# Side-chain swaps in a minibinder against a cyanobacterial DUF732 protein

A tryptophan, with its broad aromatic ring, was the most distinctive residue of the site studied here. It lay among hydrophobic and charged neighbours on a largely helical surface of the target, a DUF732 domain-containing protein from Cyanophyceae.

Target sequence: MKKTLVLGLAGLAISAIALPSKGLANEPTKNPELHRRSMEYLTEFERVHQAAFGRTSAIASTDPTAVERWRTMLNWRIESALTYCKYLRNGGTPESDTMDAVAELIARNRQPTSKDTQTTAKELRQEFLVMMSIAPKHFCPEKAKL

Starting minibinder, 72 residues: RRERLARLAEETSAVLRDGSRVFLEIDEEDPFRGVVAFRVFRVDARGRRRSGLAIKVNPEGNLRLLDVRFRD

Every structure here was predicted, and every effect reflects a computed assessment of the interface, not a measurement. Each design added swaps to the template, meaning the best binder up to that point. The first template was the starting sequence, which could not be placed reliably on the target.

## Ser51Asp/Leu53Met/Arg64Tyr

Introducing Ser51Asp/Leu53Met/Arg64Tyr brought a predicted decline in binding. The swaps added an acid and a methionine to the binder's fourth strand and removed a positive charge from its fifth. Neither version settled convincingly on the target, so contacts could not explain the decline. The starting sequence remained the template.

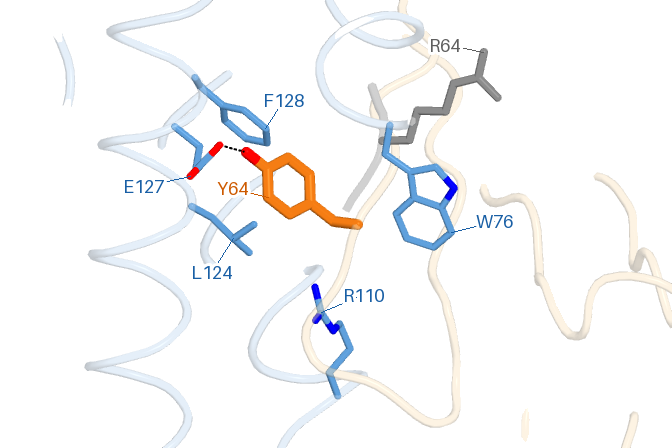
Arg64Tyr near target Trp76 and Arg110, with the old binder laid onto the new pose; in the close-ups, old side chains are gray, new ones orange and target residues blue. Each close-up shows one of several predicted models, with close polar atoms joined by dashes; the description keeps to bonds found in a majority of the models.

## Phe38Tyr/Asp67Ser

Our calculations indicated that Phe38Tyr/Asp67Ser strongly favored complex formation. The binder now had a credible position, with Tyr38 on its third strand resting against target Ile106 and Asn109, and Ser67 on its fifth grazing target Thr83. Tyrosine offers both a ring and a hydroxyl, plausibly suiting these mixed neighbours, but losing the acid at 67 may also have helped. This design became the template.

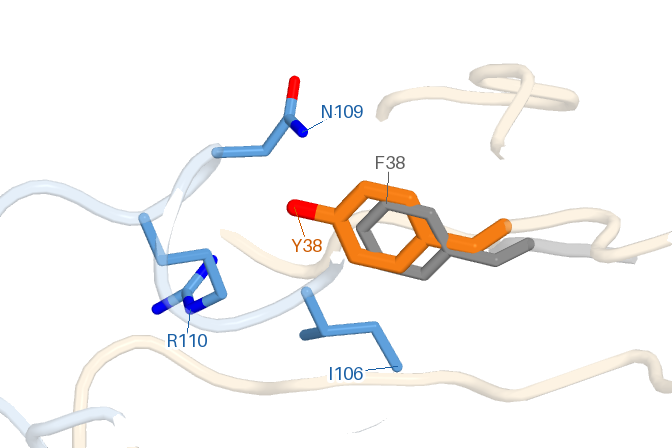
Phe38Tyr beside target Ile106, Asn109 and Arg110.

## Glu60Asp

Adding Glu60Asp was expected to leave binding about the same. The shorter acid in this binder loop still packed against target Arg69 and formed a salt bridge with it. A backbone hydrogen bond to target Thr119 disappeared, as did the salt bridge from binder Arg17 to target Asp97, apparently at little cost. The swap was not kept.

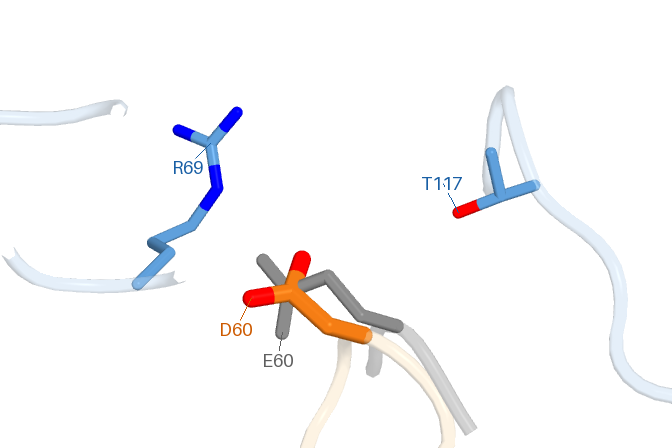
Glu60Asp with target Arg69 and Thr117.

## Phe23Met/Glu60Lys

Compared with the template, the binder carrying Phe23Met/Glu60Lys showed little change in predicted affinity. On the second strand, Phe23 had only brushed target Leu105, and methionine made no lasting contact. Lys60 gave up the links to target Arg69 and Thr119 and merely skimmed Arg110. Tolerance of this charge reversal suggested that the Arg69 salt bridge was dispensable. The template stayed.

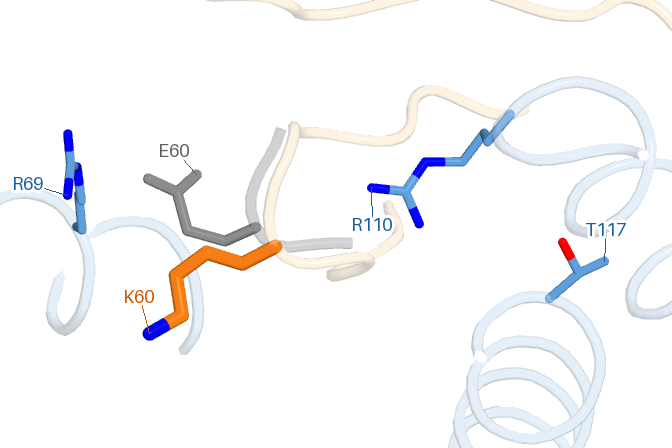
Glu60Lys with target Arg69, Arg110 and Thr117.

## Pro59Ala

Introducing Pro59Ala gave a predicted improvement in binding. This loop proline had lightly touched target Arg110, Thr117 and Gln118, and alanine kept only the touch on Arg110, so contacts did not explain the gain. Removing proline's backbone constraint may have let the loop sit more comfortably. The swap was carried forward.

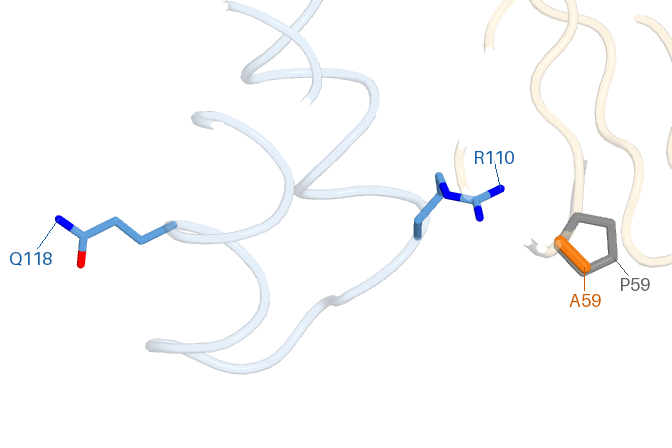
Pro59Ala near target Arg110 and Gln118.

## Ala14Leu/Glu60Asp/Val68Met

The calculations indicated that Ala14Leu/Glu60Asp/Val68Met favored complex formation. On the first strand, Ala14 had scarcely reached target Ala101 and Leu105, whereas leucine lay against both, along with Glu104 and Arg108. On the fifth, Met68 kept valine's contact with target Tyr87 and added Tyr84. Asp60 retained the salt bridge to target Arg69.

Since Glu60Asp alone had been neutral earlier, the larger hydrophobic side chains were the likelier contributors, though their shares could not be separated. All three swaps entered the template.

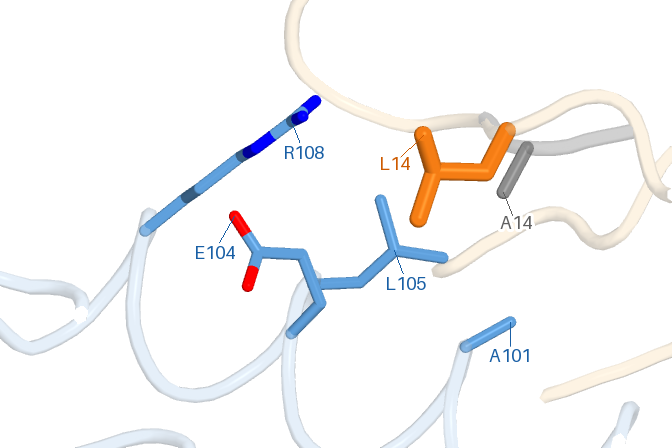
Ala14Leu against target Ala101, Glu104, Leu105 and Arg108.

## Tyr38Arg/Leu65Met/Arg69Ala

Adding Tyr38Arg/Leu65Met/Arg69Ala was expected to make binding much weaker, and the binder lost its reliable placement. In the template, Tyr38 had packed against target Ile106 and hydrogen-bonded to Asn109. Leu65, on the fifth strand, had nestled against target Ser80, Thr83 and Tyr84, its backbone hydrogen-bonding to the first two. The binder's own Arg69 had only grazed target Tyr87. Positions 38 and 65 were thus the main suspects, and the design was dropped.

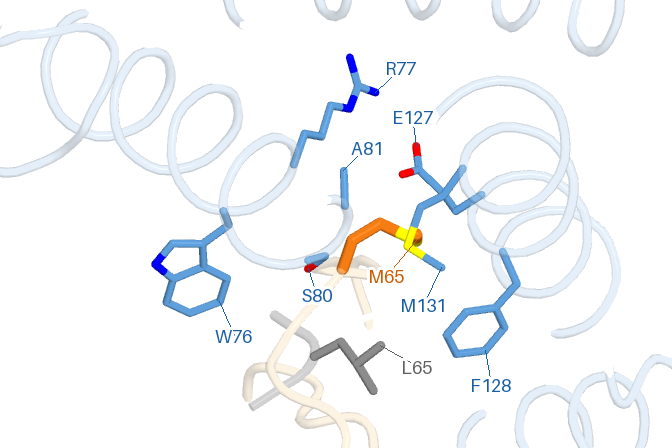
Leu65Met near target Trp76, Ser80 and Phe128, with the variant laid onto the earlier design's pose.

## Thr12Asn/Phe70Lys

Relative to the template, Thr12Asn/Phe70Lys left predicted affinity essentially unchanged. Position 12, in the binder's helix, brushed target Leu105 with either side chain. On the fifth strand, Lys70 traded phenylalanine's faint contact with target Tyr87 for packing against the loop residue Gly92. Both positions seemed peripheral enough to accept polar replacements. Neither swap was kept.

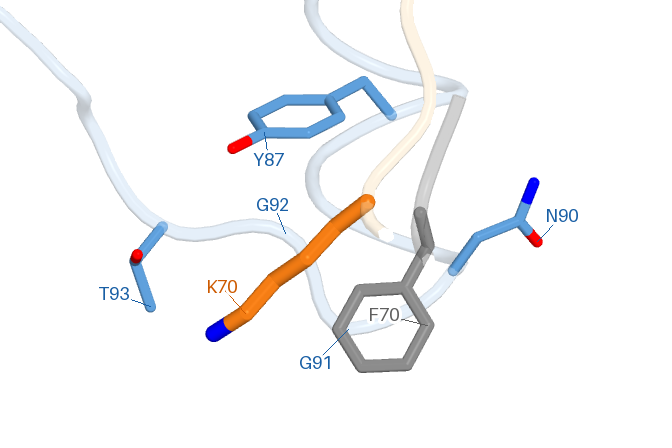
Phe70Lys beside target Tyr87, Gly91 and Gly92.

## Asn62Tyr/Leu65His

Introducing Asn62Tyr/Leu65His produced a large predicted decline in binding. On the fifth strand, Tyr62 extended asparagine's contact with target Met73 to Trp76 and Glu127. His65, however, lost leucine's packing and backbone hydrogen bonds, keeping only a light touch on target Thr83. The binder shifted, and its Val22, Leu53 and Ile55 left target Leu105, Met99 and Ile106, respectively. A polar ring may have fitted leucine's niche poorly, although the bulky tyrosine could also have forced the move. The template stayed.

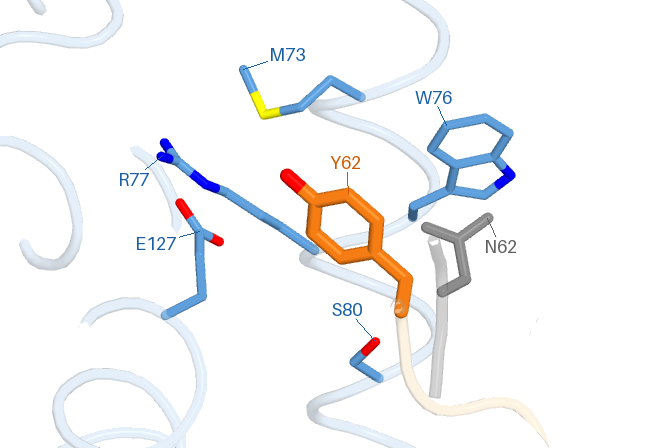
Asn62Tyr near target Met73, Trp76 and Glu127, with the old binder laid onto the new pose.

## Arg64Leu

Our calculations indicated that Arg64Leu strongly disfavored complex formation. Binder Arg64 had lain against target Trp76 while forming a salt bridge with Glu79. Leucine still met the tryptophan but offered the acid no polar partner. Other contacts rearranged, with binder Val57 leaving target Ile106 and Arg110, and Asn58 leaving Trp76. Hydrophobic contact alone appeared insufficient at 64, and the swap was discarded.

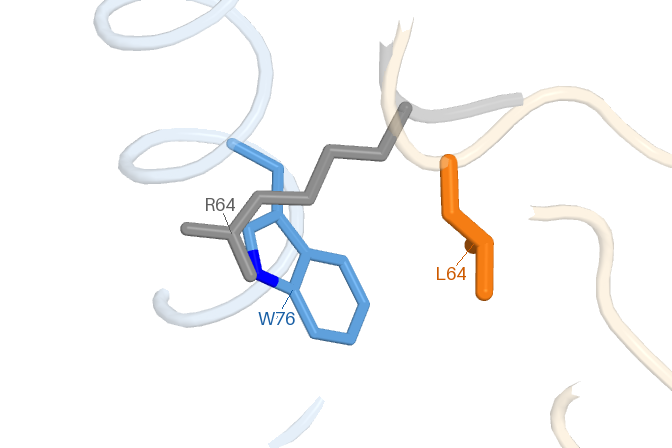
Arg64Leu beside target Trp76, with the old binder laid onto the new pose.

## Leu14Phe/Arg64Gln

Adding Leu14Phe/Arg64Gln was predicted to make little difference to binding. Phe14 covered target Ala101, Glu104 and Leu105, as leucine had, but missed Arg108. Gln64 lost the salt bridge, yet packed against target Trp76 and Glu79 and hydrogen-bonded to the tryptophan. Set beside the leucine result, this suggested that position 64 needed a long polar side chain more than a charge. The template was unchanged.

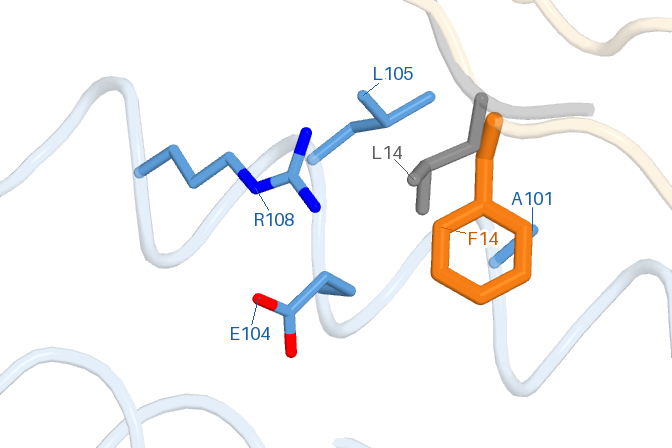
Leu14Phe against target Ala101, Glu104, Leu105 and Arg108.

## Ser51Val/Ala59Gly/Phe70Leu

Against the template, the binder carrying Ser51Val/Ala59Gly/Phe70Leu showed no real change in computed affinity. Val51 packed against target Glu95, which serine had hardly reached, and Leu70 turned a glancing contact with target Tyr87 into packing on Tyr87, Gly91 and Gly92. Gly59 skimmed target Arg110 just as alanine had. Losses elsewhere, including binder Ile55 against target Phe128, may have offset the gains. The swaps were not retained.

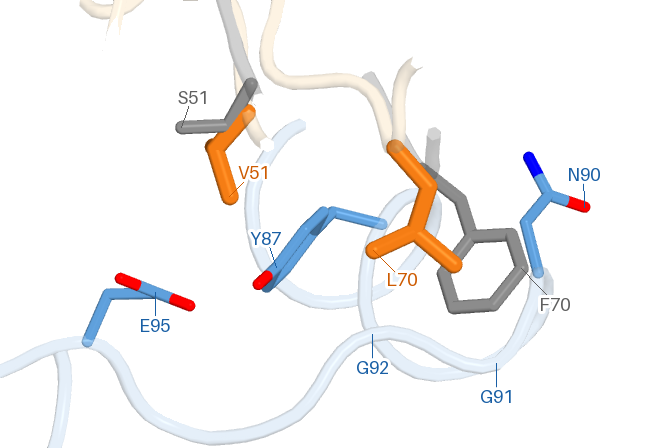
Phe70Leu and Ser51Val near target Tyr87, Gly91, Gly92 and Glu95.

## Leu14Ile/Leu16Lys/Leu65Phe

Introducing Leu14Ile/Leu16Lys/Leu65Phe led to a steep predicted decline in binding. Ile14 preserved leucine's contacts. Nearby, Lys16 kept the packing on target Asp97, added a salt bridge to it and hydrogen-bonded to Thr98. Phe65, though, held only the backbone hydrogen bond to target Ser80, and binder Tyr38 lost its hydrogen bond to target Asn109. The ring at 65 may have been too bulky, which fitted the earlier setbacks involving that position without isolating the cause. The design was set aside.

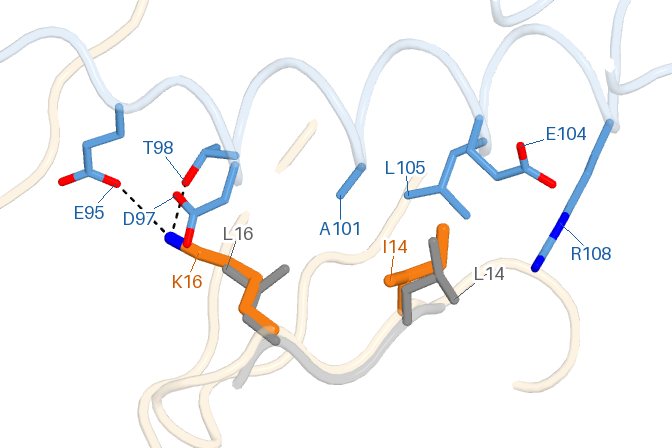
Leu14Ile and Leu16Lys with target Asp97, Thr98, Ala101 and Leu105.

## Ser13Ala/Val40Phe

The calculations indicated that Ser13Ala/Val40Phe disfavored complex formation. On the first strand, Ala13 lost serine's slight contacts with target Leu105 and Arg108. On the third, Phe40 spread from valine's partner, target Val102, onto Leu105 and Ile106, while binder Leu24 lost contact with Ile106. The ring may have crowded an already filled patch, although the serine's role was not tested separately. The template stayed.

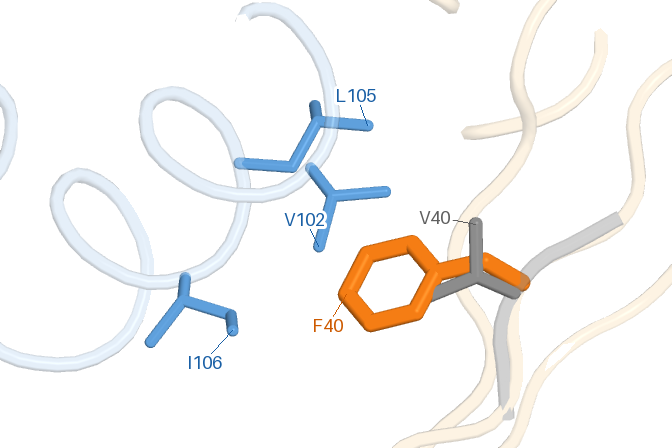
Val40Phe against target Val102, Leu105 and Ile106.

## Leu24Ile

Adding Leu24Ile was expected to leave binding much as it was. Both isomers packed from the binder's second strand against target Leu105 and Ile106, suggesting that hydrophobic bulk mattered more here than the position of the branch. The swap was not carried forward.

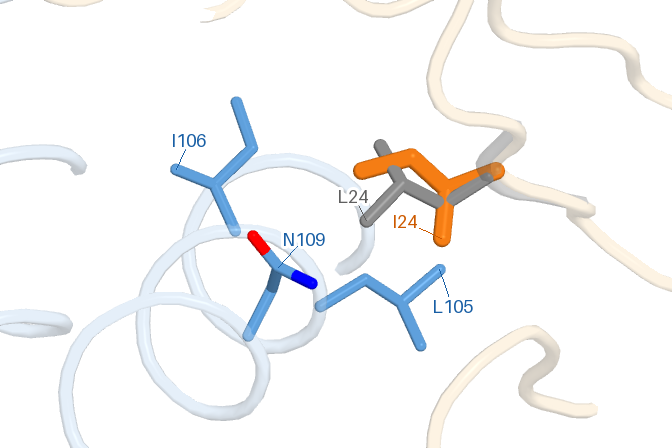
Leu24Ile beside target Leu105, Ile106 and Asn109.

## Arg64Lys

In comparison with the template, the binder carrying Arg64Lys had about the same predicted affinity. Lysine reproduced both the packing against target Trp76 and the salt bridge to Glu79. Like arginine and glutamine, it offered a flexible stem with a polar tip, apparently what this spot required. The template kept its arginine.

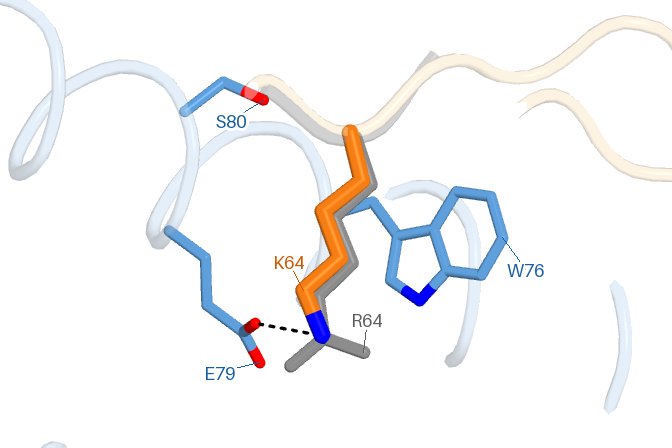
Arg64Lys with target Trp76, Glu79 and Ser80.

## Thr12Asn/Ile26Val/Ser51Ile

Introducing Thr12Asn/Ile26Val/Ser51Ile gave a predicted improvement in binding. Asn12 and the second-strand Val26 only brushed target Leu105 and Asn109, respectively, like their predecessors. Ile51 packed against target Glu95 where serine had grazed it. Elsewhere, binder Arg42 gained a salt bridge to target Asp97 and Asn62 met Trp76, while Ile55 left Phe128 and Lys56 left Trp76. Ile51 was a plausible contributor, but valine had made similar contact in a neutral design, so the credit remained shared. This design became the template.

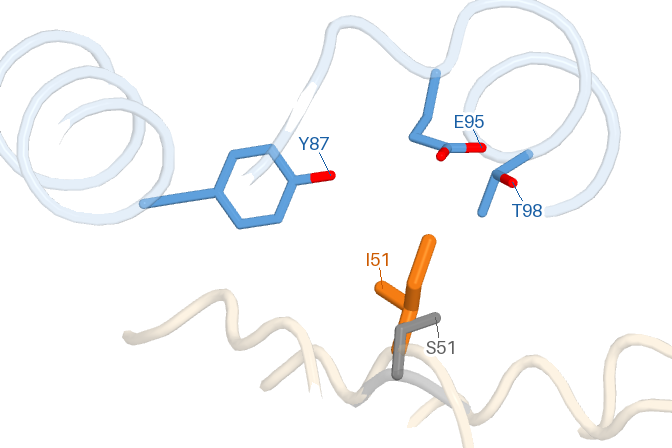
Ser51Ile near target Tyr87, Glu95 and Thr98.

## The resulting binder

That last design was the best overall, with a confidently modelled interface and far better predicted binding than the start. It carried Thr12Asn/Ala14Leu/Ile26Val/Phe38Tyr/Ser51Ile/Pro59Ala/Glu60Asp/Asp67Ser/Val68Met.

Final sequence: RRERLARLAEENSLVLRDGSRVFLEVDEEDPFRGVVAYRVFRVDARGRRRIGLAIKVNADGNLRLLSMRFRD

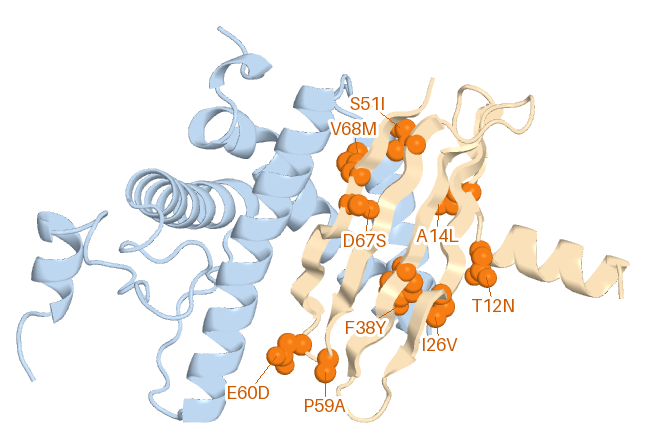
The final complex, with the target pale blue, the binder pale orange and side chains that differ from the start shown as orange spheres.

## What this target wanted from a binder

The predictions favored strands that laid medium-sized hydrophobic side chains across the target's helices. Binder Leu14, Val22, Leu24, Val40, Leu53, Ile55 and Val57 covered the stretch from target Met99 to Arg110, with Tyr38 supplying a ring for Ile106 and a hydrogen bond to Asn109. Binder Leu63 met target Leu124 and Phe128, and Met68 and Phe70 met Tyr87. Around the target's acidic Glu95 and Asp97, binder Arg42 provided salt bridges and Ile51 added packing.

On the fifth strand, the models favored a long, polar-tipped residue at 64 against target Trp76 and Glu79, and leucine at 65 against Ser80, Thr83 and Tyr84. Alanine was preferred to proline at 59, while positions 12, 60 and 70 appeared tolerant.

The clearest thing to avoid was leucine at 64. Replacing Leu65 or Tyr38, or placing a ring at 40, also looked unfavorable, though each was seen only alongside other swaps. New contacts offered no predicted benefit when they came at the expense of this central packing.